Mutations in a minibinder against ubiquitin-related modifier 1 homolog

The target is ubiquitin-related modifier 1 homolog, from Obtectomera.

Target sequence: MAGPLNLHLHFGGGAELLFDKIKKREIELPALKKYLPDSSNDKWTIRELLLWIKDNLLREREELFLQGDSVRPGILVLINDADWELYGELEYELQNNDTIMFISTLHGG

Starting binder sequence: LHLNLGIEPKYDMTVLAQLALRIMRHHLKAVGARDPARHFEEAKRIVDGRLAEFRRRYESLDDGGREALAEEFRDYLDDFLREFFRRFGAAQ

The two are predicted to dock like this:
């Protein structure tokens, strides 16, 4: 059993406004995913991280960050400086000390 | 990077590079390019290499120099994207 998962969350491009203007956070995810609906795998994924962010960091206006079970269109997700599209998006299994960046890109001009 | 993408110019060079690469990857699929993964891998190698060069210079500069360098990198990405679209923009 691995211990708690430590992550670095970065918010940019205006997304930080949904998180009290805090651009960088360190969070700790519990080792046990007791309260997640479909927990057949004991590894945290981005999908489950998004649920955790919704429940623990977002207060209002969650539709500006989330759509369905994913980020809303126009939010870029980087996993350790690389586009999450290259690593399985919602299904990427988080590793200890990963940096996950959420950048809003649809607020052009 | 202001190629009508709605991207703020103040984004980190790493973010801009990954956005540019995403645009190129999606474009190759949209135009039905032959062997799109190979062309994307080639573009990624070039852009990532250029980004690494700029990041090394960035660390040694003051705030004014860093702003100018970031703008130079944005111009590089704009030119790269423009050339990329020229090469792969033919209708199928």
């Amino acid at each position: 059993m691995a211990g708690p998962l430590n992550l670095h969350l970065h918010f940019g491009g205006g997304a930080e406004l949904l998180f009290d203007k805090i651009k960088k956070r360190e969070i700790e995810l519990p080792a046990l995913k007791k309260y997640l609906p479909d927990s057949s795998n004991d590894k945290w994924t981005i999908r489950e991280l998004l649920l955790w962010i919704k429940d623990n960091l977002l207060r209002e206006r969650e539709e500006l960050f989330l759509q369905g079970d994913s980020v809303r269109p126009g939010i870029l997700v980087l996993i350790n400086d690389a586009d999450w599209e290259l690593y399985g998006e919602l299904e990427y299994e988080l590793q200890n000390n990963d940096t996950i960046m959420f950048i809003s890109t649809l607020h052009g001009g | 990077l202001h190629l009508n993408l709605g991207i703020e110019p103040k984004y980190d060079m790493t973010v801009l590079a990954q956005l540019a690469l995403r645009i190129m990857r999606h474009h190759l699929k949209a135009v039905g390019a032959r062997d799109p993964a190979r062309h994307f891998e080639e573009a990624k190698r070039i852009v990532d290499g250029r980004l690494a060069e700029f990041r090394r210079r960035y660390e040694s500069l003051d705030d004014g120099g860093r702003e100018a360098l970031a703008e130079e990198f944005r111009d590089y990405l704009d030119d790269f994207l423009r050339e990329f679209f020229r090469r792969f923009g033919a209708a199928q």

Nothing here comes from an experiment: the structures and all effects on binding are computed predictions.

1. What do G6H and R25Y do to the starting binder, our initial reference? G6 is a loop residue without a stable target contact, while R25, on helix 1, forms a salt bridge with target E85 and rests against target L86. Prediction: The pair strongly destabilizes the complex, and the binder can no longer be placed with confidence. Losing the positive charge beside E85 is a plausible cause, although the mutation at G6 may contribute.

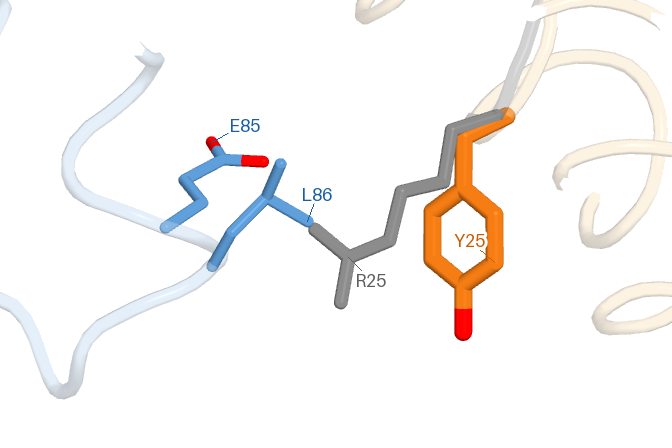
Overlay of binder R25Y near target E85 and L86, with the old side chain in gray, the new one in orange and target residues in blue. Dashes in these pictures mark polar contacts in a single prediction; the text follows the consensus of the predictions, so the two can differ.

2. What happens with F40G? The binder's F40, on helix 2, only grazes target L86. Prediction: The variant is far inferior by the score and has no reliable pose. So faint a contact hardly explains the result. Glycine removes the whole ring and favors helices poorly, so the binder's own fold may suffer.

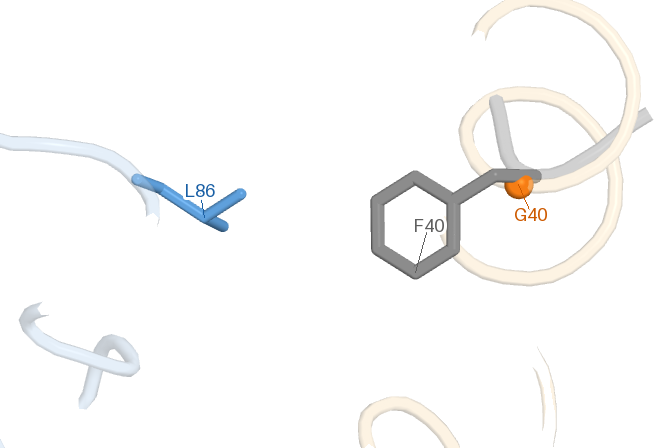
Overlay of binder F40G beside target L86.

3. How does Q18H fare? Q18, on the binder's helix 1, lies against target L78 and A82. Prediction: The modelled interface deteriorates sharply, leaving no dependable placement. A rigid histidine ring may be unable to fit where the slimmer, flexible glutamine does.

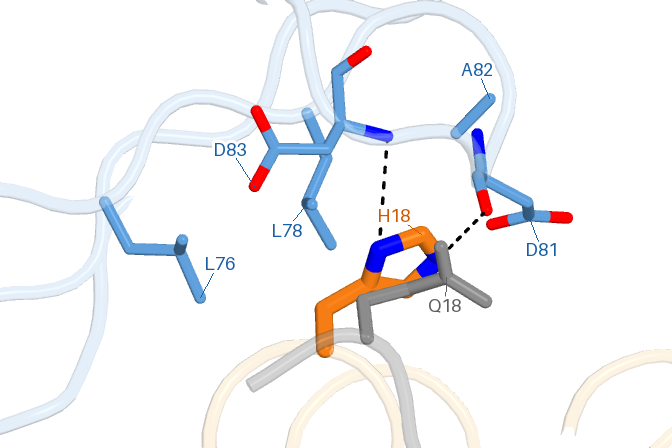
Binder Q18H among target L76, L78, D81, A82 and D83.

4. What follows from I7L? I7 sits in the binder loop before helix 1 and makes no lasting contact with the target. Prediction: The modelled interface improves, and this variant becomes the reference. L7 now meets target I103. Leucine is the same size as isoleucine but branches farther from the backbone, which probably helps it reach this hydrophobic strand residue.

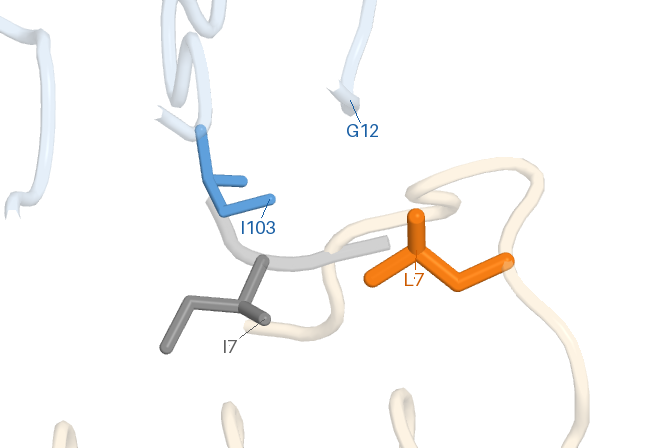
Overlay of binder I7L with target G12 and I103.

5. What is the effect of Y11R with V15S? On the binder's helix 1, Y11 leans on target H10 and M101, and V15 on target I103. Prediction: The combination is far inferior to the reference by the score, and its position on the target is uncertain. Serine puts a polar group against a hydrophobic strand surface, and arginine may be repelled by the nearby target K24. Either could be responsible.

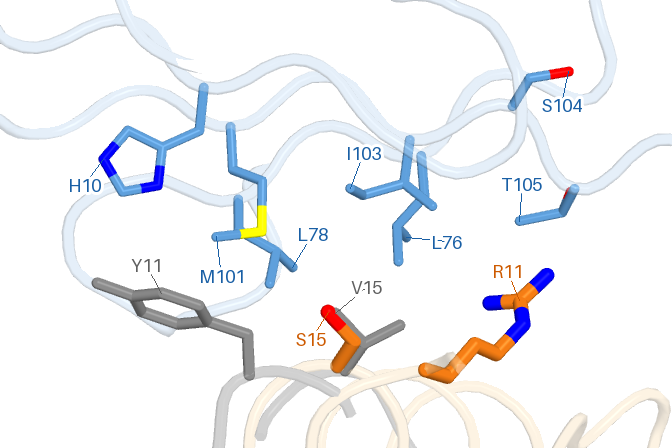
Overlay of binder Y11R and V15S with target H10, L76, L78, M101, I103, S104 and T105.

6. How does the complex respond to L3Y? The binder's loop residue L3 just brushes target T105. Prediction: This mutation is expected to destabilize the complex greatly. No trustworthy pose emerges. The larger ring may not fit beside the target loop, though leucine's marginal contact offers little evidence for a cause.

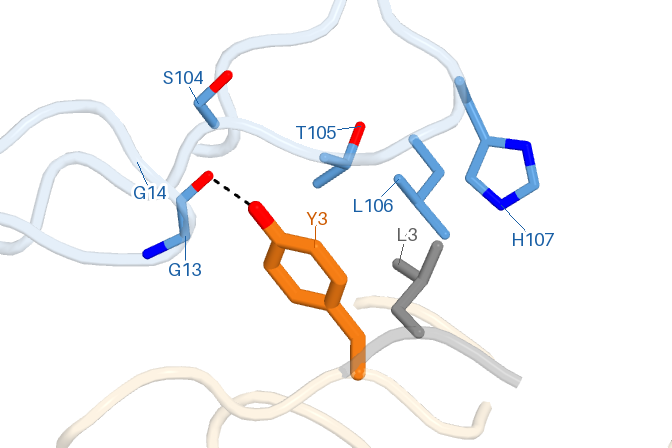
Binder L3Y near target G13, G14, S104, T105, L106 and H107.

7. What does Q18I change? In the current reference, binder Q18 nestles against target L78, D81 and A82 and hydrogen-bonds to the backbone of D81. Prediction: The modelled interface deteriorates severely. I18 touches target L78 and D83, but the hydrogen bond is gone, and binder Y11 loses contact with target H10. The site seems to need glutamine's shape and polar amide, which a branched hydrocarbon cannot supply.

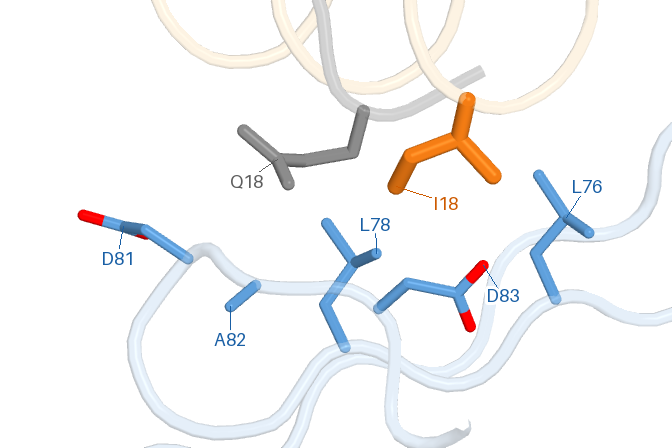
Binder Q18I with target L76, L78, D81, A82 and D83.

8. What if L3V and L19V are made together? Binder L3 has only a faint contact with target T105, while L19, on helix 1, sits against target L76. Prediction: The variant is inferior by the score. V3 has no stable partner, and V19 scarcely reaches L76. Valine is probably too short to maintain this packing, though the loss cannot be divided between the mutations.

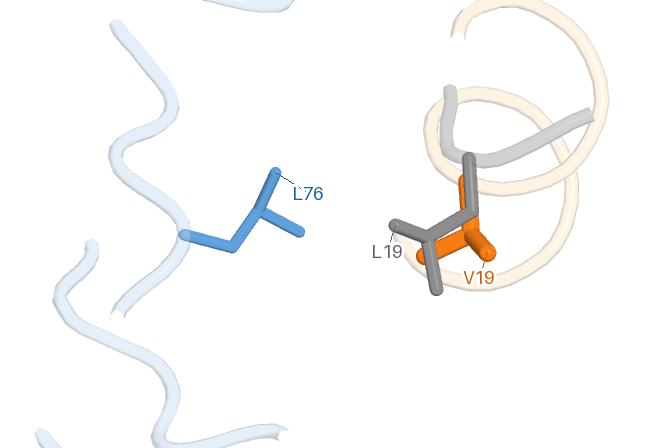
Binder L19V beside target L76.

9. How do H2L and R22K affect the design? The binder's H2 is a loop residue with no persistent target contact. Its R22, on helix 1, forms salt bridges with target D83 and E85 and also lies along E85. Prediction: Together they strongly destabilize the complex, and no pose can be assigned with confidence. Lysine keeps the charge, so the reach and hydrogen bonding of arginine's broad guanidinium group may matter here. An effect of H2L cannot be excluded.

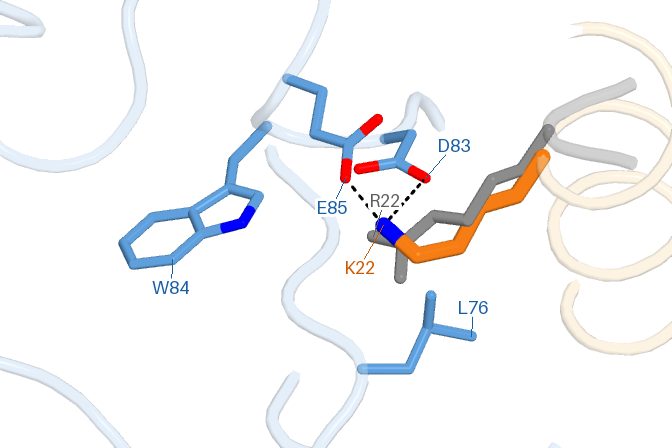
Binder R22K near target L76, D83, W84 and E85.

10. What comes of Q18R? Binder Q18 contacts target L78, D81 and A82, with a hydrogen bond to the D81 backbone. Prediction: The variant is far inferior by the score and lacks a convincing placement. Arginine might seem suited to such acidic surroundings, but it is probably too long for this site. As with histidine and isoleucine, the result suggests that glutamine's particular fit matters.

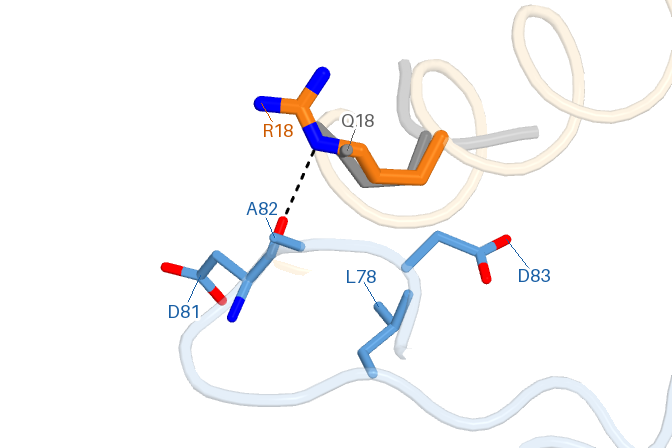
Binder Q18R among target L78, D81, A82 and D83.

11. Where does Y76F leave the design? The binder's Y76, on helix 3, has no regular contact with the target. Prediction: The variant is about level by the score, so the reference stays. F76 does not engage the target either, which may be why removing the hydroxyl matters little. Binder Q18 loses its hydrogen bond to the backbone of target D81, suggesting that this bond alone does not explain the preference for glutamine.

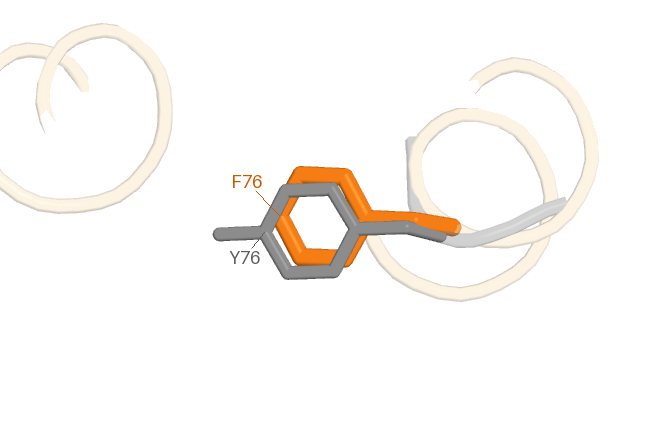
Binder Y76F, with no target residue close enough to be drawn.

12. What happens when L3Q accompanies F40I? Binder L3 lightly touches target T105, and in this reference binder F40 rests on target L86. Prediction: The modelled interface deteriorates greatly. Q3 hydrogen-bonds to the backbone of target L106, while binder Q18 gains a hydrogen bond to the backbone of target D83 and binder R25 a salt bridge with its side chain. However, I40 has no steady partner, binder K44 leaves target L86, and binder L19 leaves target L76. The added polar contacts apparently cannot make up for the lost packing.

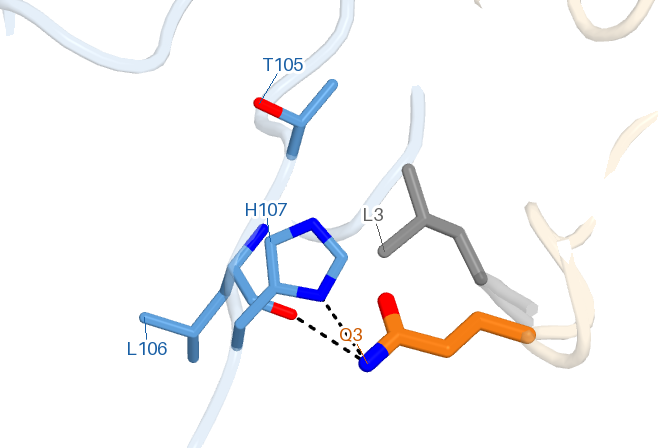
Binder L3Q alongside target T105, L106 and H107.

13. How does Y11E with D12Q compare? On the binder's helix 1, Y11 lies against target H10 and M101, whereas D12 has no consistent target contact. Prediction: The pair is superior by the score, and both mutations enter the reference. E11 keeps the M101 contact and forms a salt bridge with target K24. Q12 stays unengaged, and binder Q18 gains a hydrogen bond to the backbone of target D83. The new charge pairing is a likely reason, but neither mutation is tested alone.

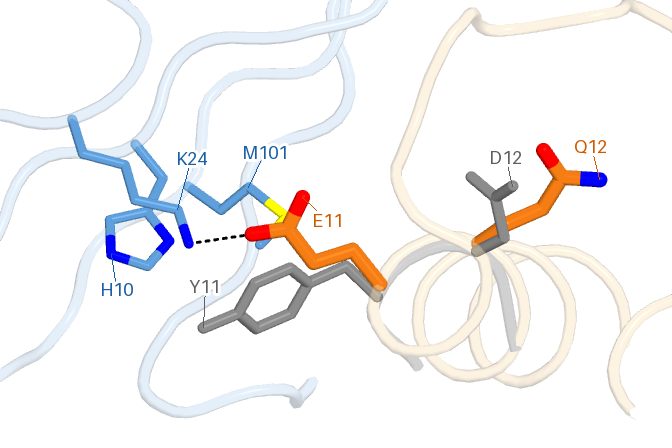
Binder Y11E and D12Q with target H10, K24 and M101.

14. What does T14I do? T14, on the binder's helix 1, sits against target D81. Prediction: The mutation is expected to stabilize the complex and is carried into the reference. I14 touches the same residue, so the contacts do not explain the gain. Isoleucine may bury more surface, or suit the helix better than threonine does.

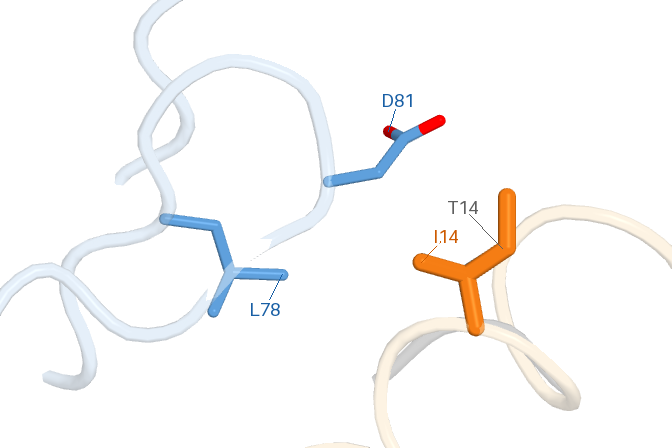
Binder T14I near target L78 and D81.

15. What results from V15F plus R55Q? Binder V15 now only skims target L76, L78, M101 and I103, while R55, on helix 2, forms a salt bridge with target D81. Prediction: The modelled interface deteriorates, and the reference is kept. F15 presses on target L76, I103 and T105, but Q55 has no stable contact. Binder L5 and R22 gain contacts with target G13 and L76, respectively, and the backbone of binder G6 hydrogen-bonds to target K23. Meanwhile, binder L7 and L19 lose their hold on target I103 and L76. The bulky ring may displace its neighbors, the missing salt bridge may be costly, or both.

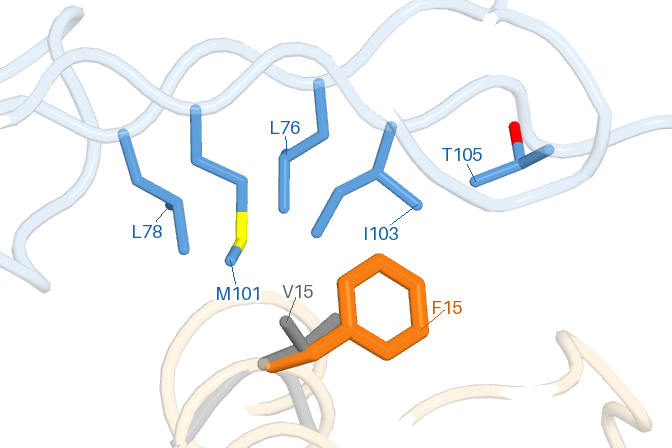
Binder V15F among target L76, L78, M101, I103 and T105.

16. How do L3V and R25A fare together? In this reference, binder L3 rests against target T105, and binder R25 forms salt bridges with target D83 and E85 while lying on target L86. Prediction: The variant is far inferior by the score. Neither V3 nor A25 keeps a steady contact. L3V also appears in the milder loss of step 8, which points toward the removal of arginine from the acidic patch, although the references differ.

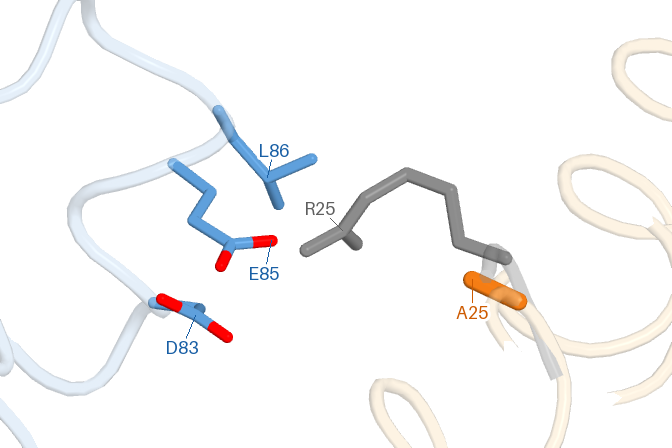
Binder R25A with target D83, E85 and L86.

17. What is the outcome of L5Q with R22L? The binder's loop residue L5 touches target I103, and its R22 pairs with target D83 and E85 through salt bridges. Prediction: These mutations severely destabilize the complex, leaving no reliable pose, and are not kept. Glutamine brings polarity to a hydrophobic contact, while leucine removes a positive charge facing acidic residues. Either mismatch could account for the loss.

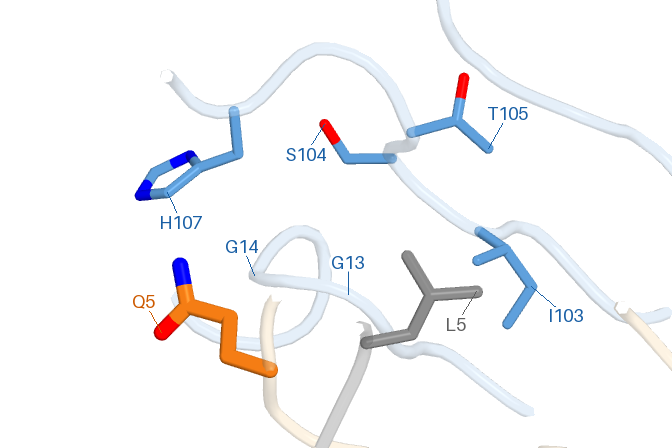
Binder L5Q near target G13, G14, I103, S104, T105 and H107.

The best design overall is the reference from step 14, carrying I7L, Y11E, D12Q and T14I. It is far superior to the starting binder by the score, and its interface is predicted with confidence.

Final binder sequence: LHLNLGLEPKEQMIVLAQLALRIMRHHLKAVGARDPARHFEEAKRIVDGRLAEFRRRYESLDDGGREALAEEFRDYLDDFLREFFRRFGAAQ

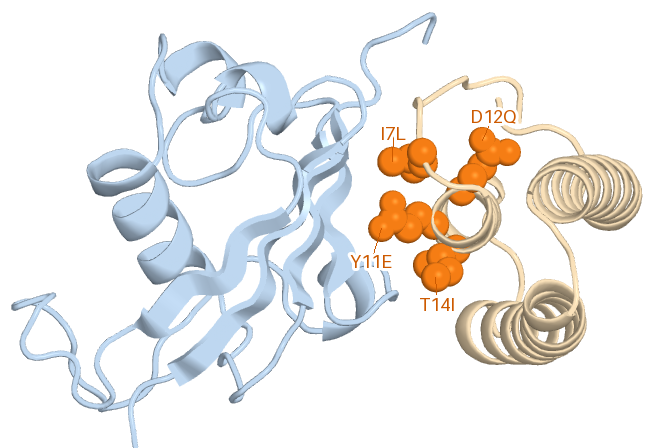
The whole final complex, with the target in pale blue, the binder in pale orange and side chains that differ from the start as orange spheres.

What does this target want from a binder? The predictions favor an interface carried by helix 1, with charges that complement the target. Arginines at binder positions 22 and 25 pair with target D83 and E85, supported by a hydrogen bond from binder H26 to E85. Binder R55 pairs with target D81, and a glutamate at position 11, favored together with Q12, reaches target K24. At position 18, glutamine is preferred to every replacement tried, combining close packing with hydrogen bonds to the target backbone.

Around these polar contacts, the predictions favor nonpolar side chains of suitable length and shape: binder L3 on target T105, L5 and L7 on target I103, I14 against target D81, L19 on target L76 and F40 on target L86.

They disfavor histidine, isoleucine or arginine at binder position 18, tyrosine at 3 and glycine at 40. With less certainty, because the evidence comes from paired mutations, they also argue against replacing the interface arginines, shortening the contacting leucines or making them polar, and putting serine or phenylalanine at 15. Variants that gain new contacts while giving up the leucine packing on target L76 are predicted to fare worse.